# Shaping a nanobody against a Pseudomonas toxin

How can one binder satisfy both oily and charged groups packed into a small site? The target, the toxin component of a Pseudomonas toxin-antitoxin system, presents leucine, isoleucine and tryptophan beside acids and arginines, which need partners if binding strips away their water. All structures and outcomes here are computed predictions, and no binding was measured.

Target sequence: MVNTTSKPRYDLRSMQRAAKEARGLTITPRARQDAENLGYDLPGIRSLVARLEPSDFDHVWILKDDRGRVKLDIEGKEIAMDVYSPWIEAPNGDRCRIYLKMKLTHNTFAITSIQSFHQKRK

Starting nanobody: QVQLVESGGGLVQPGGSLRLSCVDSRSLFSTFKTNWYRQAPGKERELVAALDPAGDTYYADSVKGRFTISRDNAKNTVYLQMRDLKPEDTAVYYCNLKILSPGGSDPWGQGTQVTVSS

Co-folded model of the target and the binder:
């Protein structure tokens, strides 16, 4: 099925460029642990991000409160992340589909922030 | 040893149709995403369509509504049905499995030529 109603919130090339830089990639402790359980080290995570294609995009994740209402940032905008779900052969030998949730932020420079990196459930 | 074999290309007139085939002797289409790429002379290879193991598809904007990717698991074959072909679709078409392995990837095959001209 062609998904014509959902487009990535962040430019994939920009996220890939940021993630190549030493200070351009951040990973939550839980996402890092989940990646390590699959056998990824940091260079492996960077390589995976660099090899993503538009067809790996799954959906936009939007932060919501306990009542299901969209939470807004200080500028009144949705807090959104892009989910990529590639099918992979992990360094530990597992063949699986992953849930890779990322956003692009800008402080002094562009930073790709990986918020989830776990096996996608059926 | 050949892992992926593309076929079905040829010369067609504008507005014509072709169906490309990709056969994988290892039967990996149910495990990994299959991509169709194309490359015209002097241009970079571009992703035109993809089909994943869950049955979800992707199409580049330039081919949406005209190309359809599908899979026949019994024949270990992925198809690219191309309709309403245009001269700008002229290219060598390649299929490939997107494994995203740290240690390797499938080599590219020879591809199959599609030529759209009057």
């Amino acid at each position: 099925m062609v998904n014509t109603t959902s487009k990535p919130r962040y430019d994939l090339r920009s996220m890939q460029r940021a993630a190549k830089e030493a200070r351009g990639l951040t990973i939550t402790p839980r996402a890092r642990q989940d990646a390590e359980n699959l056998g990824y080290d940091l260079p492996g995570i960077r390589s995976l991000v660099a090899r993503l294609e538009p067809s790996d995009f799954d959906h936009v994740w939007i932060l919501k409160d306990d009542r299901g209402r969209v939470k807004l940032d200080i500028e009144g905008k949705e807090i959104a992340m892009d989910v990529y779900s590639p099918w992979i052969e992990a360094p530990n030998g597992d063949r699986c589909r992953i849930y890779l949730k990322m956003k692009l932020t800008h402080n002094t420079f562009a930073i790709t922030s990986i918020q989830s990196f776990h096996q996608k459930r059926k | 040893q050949v892992q992926l074999v593309e076929s079905g290309g040829g010369l067609v007139q504008p507005g014509g149709s072709l169906r490309l085939s990709c056969v994988d002797s290892r039967s990996l289409f149910s495990t990994f995403k299959t991509n169709w790429y194309r490359q015209a002379p002097g241009k970079e290879r571009e992703l035109v369509a993809a089909l994943d193991p869950a049955g979800d598809t992707y199409y580049a904007d330039s081919v949406k509504g005209r190309f359809t990717i599908s899979r026949d698991n019994a024949k270990n074959t992925v198809y690219l049905q191309m309709r309403d072909l245009k001269p700008e679709d002229t290219a060598v078409y390649y299929c490939n499995l997107k494994i995203l392995s740290p240690g390797g990837s499938d080599p590219w095959g020879q591809g199959t030529q599609v030529t759209v001209s009057s």

Each step mutates the parent, meaning the best design so far. Mutations always belong to the binder, whose binding loops are CDR1, CDR2 and CDR3.

## CDR2 and the tip of CDR3

Predicted binding after Asp56 to Met and Tyr59 to Gln is about the same. In CDR2, Asp56 only grazes target Met1 and Arg97, while Met56 and both residues at 59 find no lasting partner. Binder Asp52 loses its salt bridge to target Arg97 at no evident net cost. The parent stays.

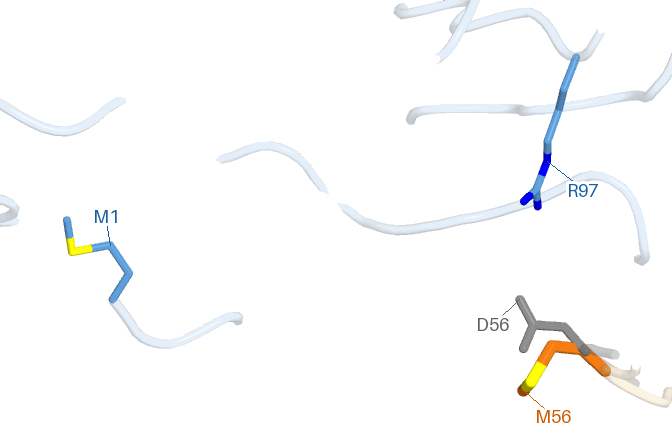
Asp56 to Met, with the old side chain gray, the new one orange, and target Met1 and Arg97 blue. Dashes in these pictures mark polar contacts in a single prediction; the discussion ignores those that don't recur across predictions.

Following Asp52 to Tyr, the modelled complex shows impaired binding. This CDR2 aspartate rests against target Trp87 and pairs with target Arg97, whereas the tyrosine variant cannot be placed reliably. The ring may be too bulky here, and it is dropped.

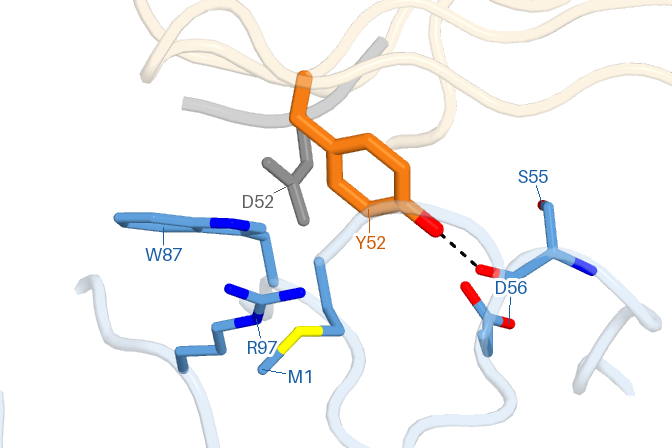
Asp52 to Tyr, with target Met1, Ser55, Asp56, Trp87 and Arg97.

The variant combining Asp56 to Ile with Pro102 to Gly is predicted to lose much strength against the parent. It has no dependable binding geometry and is discarded. Binder Asp56 is peripheral, but Pro102 in CDR3 lies against target Pro91. Glycine may remove that packing and loosen the loop, although neither mutation is tested alone.

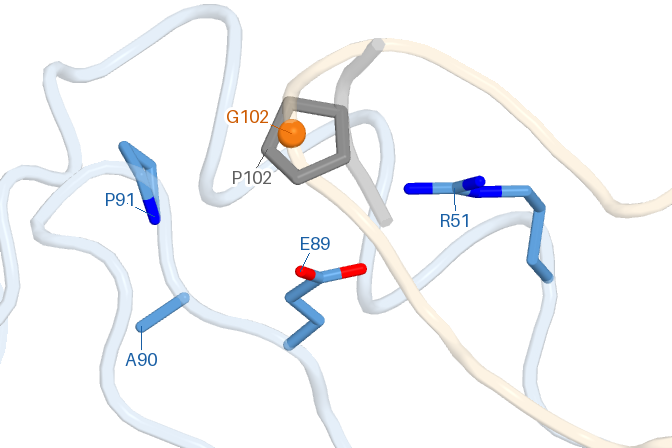
Pro102 to Gly, with target Arg51, Glu89, Ala90 and Pro91.

With Ser101 to Ala installed, the nanobody is expected to be a superior binder. Both residues hydrogen-bond to target Arg51 through the CDR3 backbone, so the contacts do not explain the gain. Perhaps alanine avoids the cost of partly burying an unpaired hydroxyl. This variant becomes the parent.

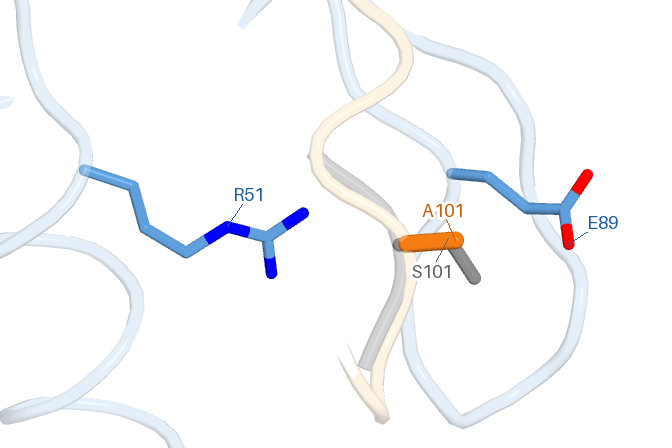
Ser101 to Ala, with target Arg51 and Glu89.

## CDR1 beside the target strands

Computed binding after Thr31 to Lys is essentially unchanged. Threonine leans on target Arg95, while lysine just brushes target Trp87, suggesting that the original contact contributes little. Thr31 stays.

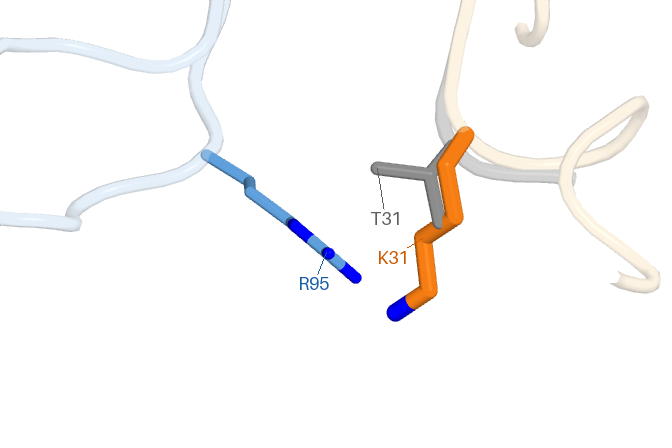
Thr31 to Lys, with target Arg95.

Following Leu28 to Asn, the complex shows weaker predicted binding. Leucine's faint contact with target Arg95 disappears, and the interface shifts. Binder Phe32 loses packing against target Ile88 and Glu89, as does binder Lys98 against target Glu53. Binder Ile99 now meets target Ile88 and Arg95, and binder Leu100 gains a backbone hydrogen bond to target Trp87, apparently without compensating. Leu28 may support the shape of CDR1, and it is retained.

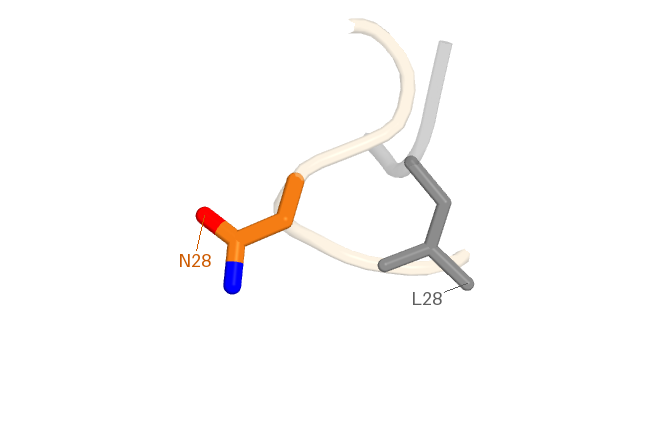
Leu28 to Asn, with the old binder laid onto the new pose.

## The acidic patch

With Lys33 to Arg and Lys98 to Arg together, the modelled interaction gains strength over the parent. In CDR1, Arg33 keeps the hydrogen bond to target Ser55 and adds packing there, but gives up the salt bridge to target Asp56. In CDR3, Arg98 picks up that acid while preserving lysine's contacts with target Glu53 and the backbone of target Arg51. Binder Ala54 also settles against target Trp87.

Arginine's broad guanidinium group can engage several oxygens at once, which plausibly suits these clustered acceptors. This step cannot divide the credit, and both mutations enter the parent.

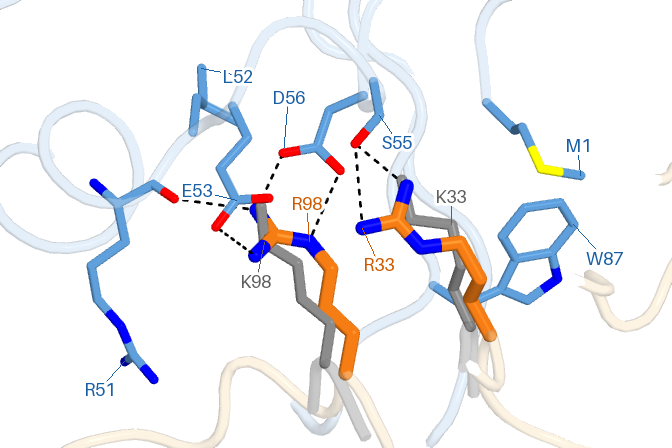
Lys33 to Arg and Lys98 to Arg, with target residues including Arg51, Glu53, Ser55 and Asp56.

## Around target Trp87 and Glu89

With Asp52 to Thr installed, the nanobody is predicted to be an equivalent binder. In this parent, Asp52 contacts target Trp87 without a salt bridge, and threonine does likewise. The charge seems dispensable, but the parent is unchanged.

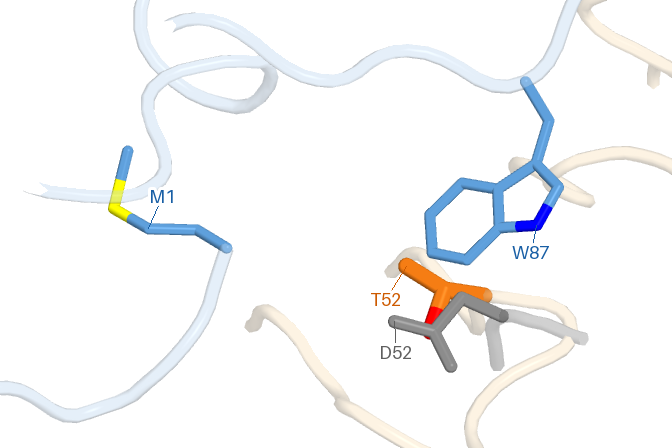
Asp52 to Thr, with target Met1 and Trp87.

Expected binding after Asp52 to Asn is about the same. The amide keeps the contact with target Trp87, and both it and binder Arg33 reach target Met1. Extra contacts need not mean extra strength, and Asp52 stays.

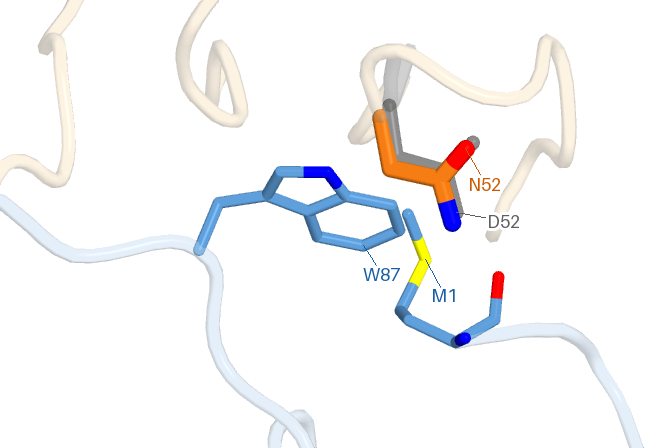
Asp52 to Asn, with target Met1 and Trp87.

Following Asp52 to Glu and Ala101 to Lys, the modelled complex shows severely impaired binding. Lys101 keeps the backbone bond to target Arg51 and adds a salt bridge to target Glu89. However, binder positions 52 and 54 leave target Trp87, which binder Thr31 now touches, and binder Gly104 loses its backbone bond to target Arg51. Either longer side chain could be disturbing the fit, and both are rejected.

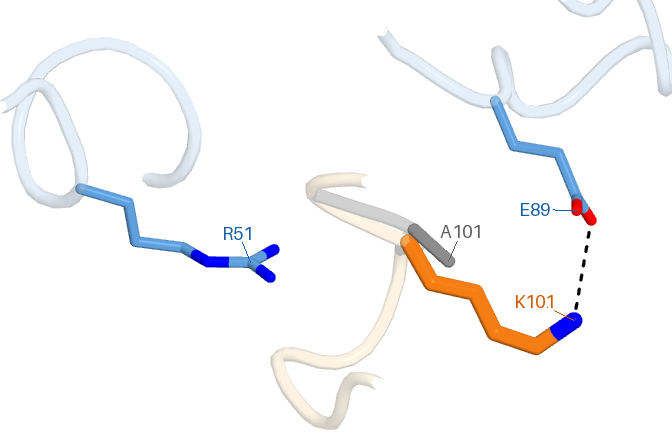
Ala101 to Lys, with target Arg51 and Glu89.

The interaction made by the Phe32 to Tyr variant is computed to lose strength. Phenylalanine in CDR1 nestles among target Trp87, Ile88, Glu89 and Arg95. Tyrosine hydrogen-bonds to the last two but keeps its packing only with Arg95. Elsewhere, binder Asp52 bonds to target Trp87 and Arg97, and binder Ala101 meets target Glu89. Accommodating the hydroxyl probably costs more in ring packing than these additions repay, so Phe32 remains.

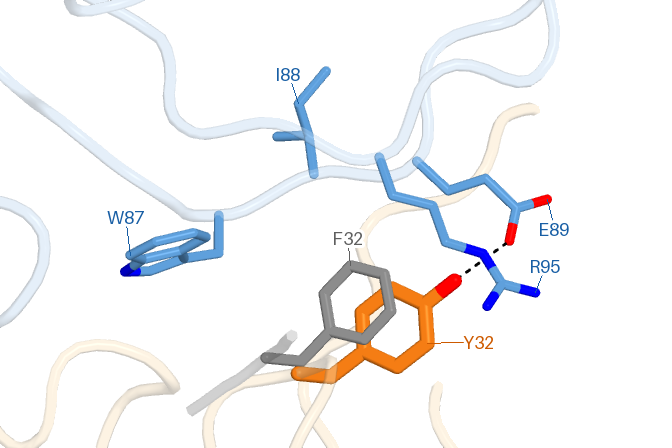
Phe32 to Tyr, with target Trp87, Ile88, Glu89 and Arg95.

## The outer edge of CDR2

With Asp56 to Ser installed, the nanobody is expected to bind comparably. Neither residue holds a persistent target contact in this setting, and the parent stands.

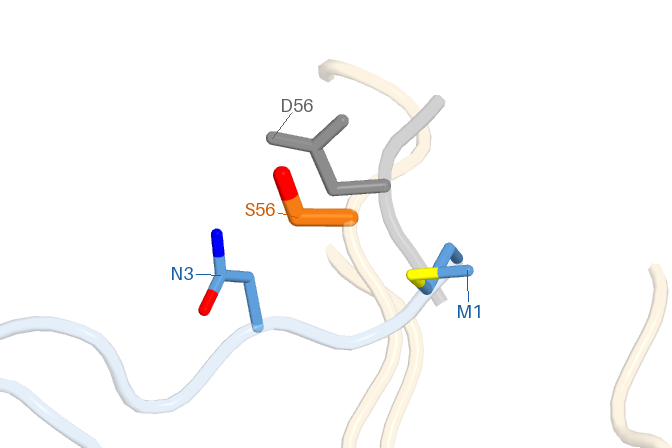
Binder Asp56 to Ser, with target Met1 and Asn3.

Predicted binding after Asp56 to Glu is about the same. The longer acid finds no partner either, consistent with a position that mostly faces water. It is not adopted.

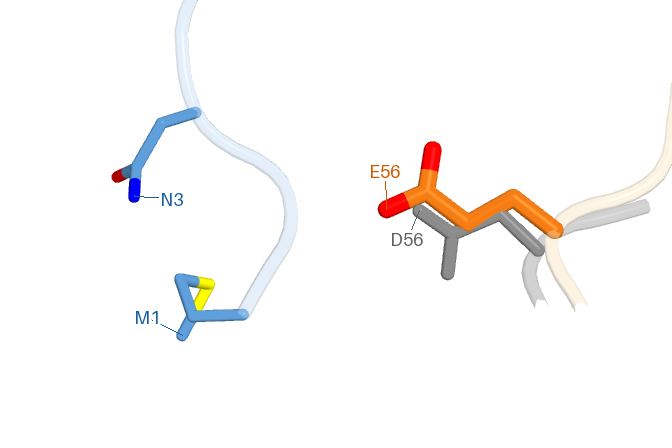
Binder Asp56 to Glu, with target Met1 and Asn3.

Following Ala54 to Ile, the modelled complex shows little change in binding. Both side chains sit against target Trp87, and binder Tyr58 gains contact with target Asn3. There appears to be room for bulk but no reward, so Ala54 stays.

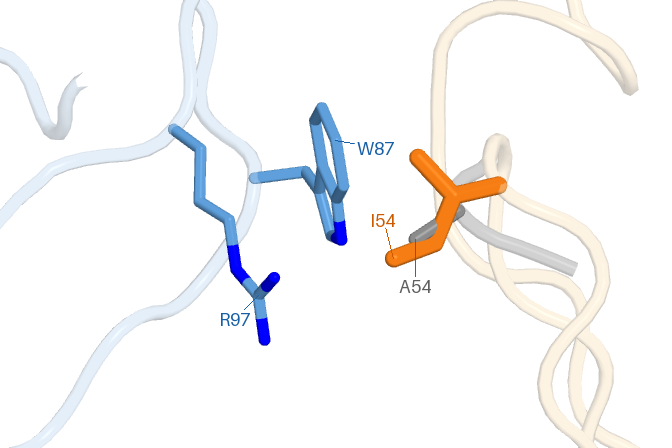
Ala54 to Ile, with target Trp87 and Arg97.

## CDR3 around target Arg51

The Gly104 to Glu variant is predicted to gain strength over the parent. The backbone hydrogen bond to target Arg51 persists, and binder Arg33 gains contact with target Met1. Glutamate makes no new salt bridge, leaving the cause uncertain: it may restrain the loop or complement nearby positive charge. The mutation is carried forward.

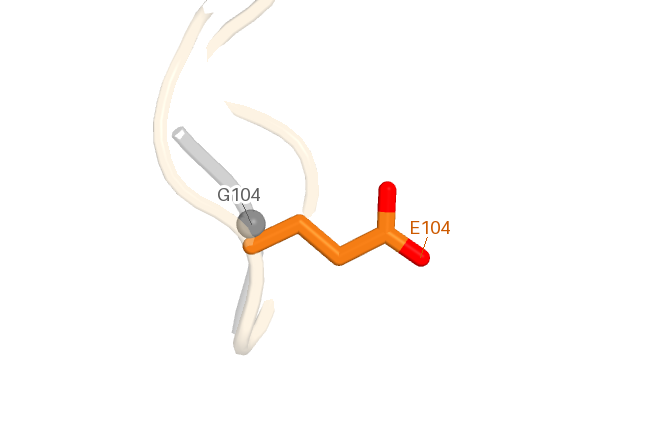
Gly104 to Glu in the binder.

With Leu100 to Thr installed, the nanobody is expected to be a far inferior binder. Leucine fits among target Leu48, Arg51, Pro86 and Ile88, spanning helix and strand, while the variant has no reliable placement. Threonine is probably too short and polar to fill this largely hydrophobic space, and it is discarded.

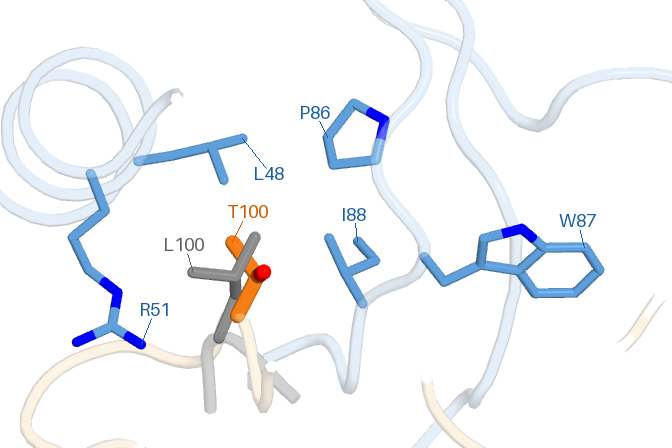
Leu100 to Thr, with target Leu48, Arg51, Pro86, Trp87 and Ile88.

Computed binding after Arg98 to Lys is weaker. Lysine still forms salt bridges with target Glu53 and Asp56 but misses the hydrogen bond to the backbone of target Arg51. This reversal isolates a benefit of Arg98, probably its ability to hold the acids and backbone together. Arginine stays.

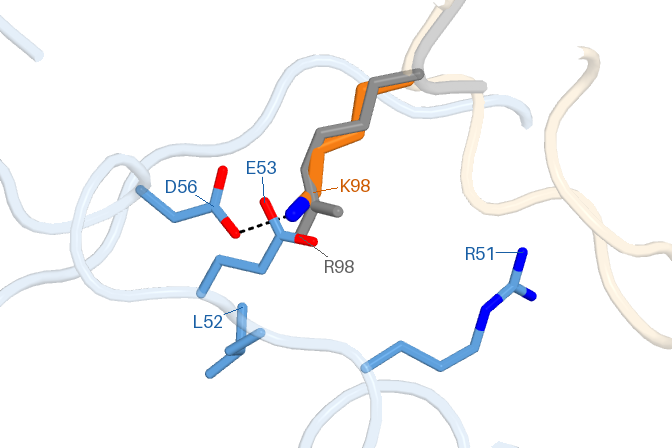
Arg98 to Lys, with target Arg51, Leu52, Glu53 and Asp56.

Following Leu100 to Gln, the complex shows greatly impaired predicted binding. No trustworthy arrangement replaces leucine's packing between the target helix and strand. Glutamine has ample length, so its failure alongside threonine suggests a need for nonpolar surface. The parent keeps Leu100.

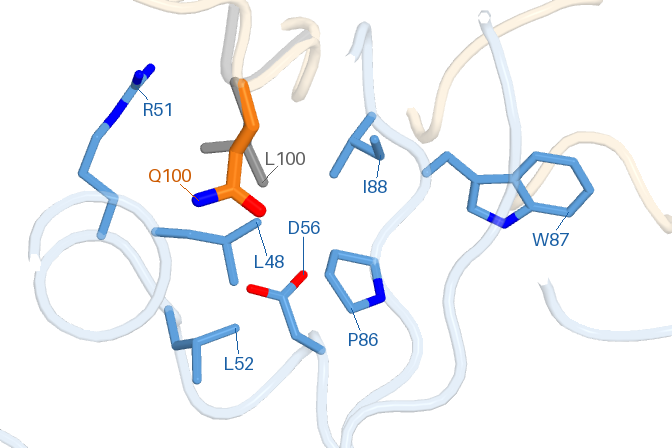
Leu100 to Gln, with target residues including Leu48, Arg51, Pro86 and Ile88.

## The whole interface

The best design carries Lys33 to Arg, Lys98 to Arg, Ser101 to Ala and Gly104 to Glu. It is predicted to bind far better than the starting nanobody, with a confidently modelled interface.

Final nanobody: QVQLVESGGGLVQPGGSLRLSCVDSRSLFSTFRTNWYRQAPGKERELVAALDPAGDTYYADSVKGRFTISRDNAKNTVYLQMRDLKPEDTAVYYCNLRILAPGESDPWGQGTQVTVSS

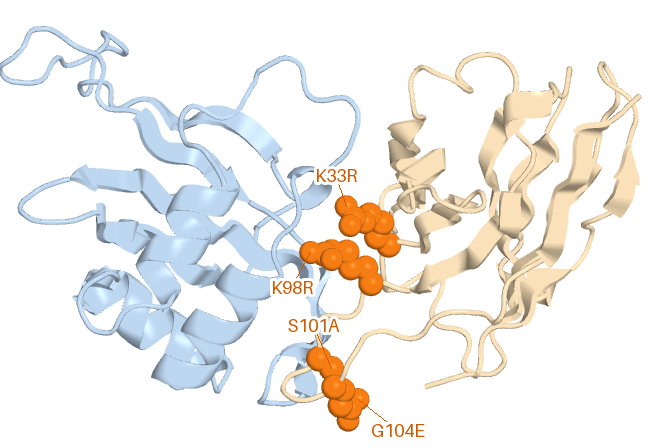
The final complex, with the target pale blue, the binder pale orange and the mutated side chains as orange spheres.

The predictions favor hydrophobic anchors on the binder: Leu100 between target Leu48 and Ile88, and Phe32 against the strand bearing target Trp87. They favor arginine at binder position 98 for target Glu53 and Asp56. Binder Arg33 joins those acids in the final model, although its separate contribution is untested.

In the rest of CDR3, the favored design has Ala101 and Glu104 holding target Arg51 through their backbones, Asp106 pairing with its charge, and Pro102 resting against target Pro91. Binder position 52 accepts compact polar residues, while 31, 54 and 56 tolerate some change without predicted benefit.

The predictions argue against polar replacements for binder Leu100 or Leu28, a hydroxyl on Phe32 and a bulky ring at 52. They also caution against trading established packing for a new hydrogen bond or salt bridge.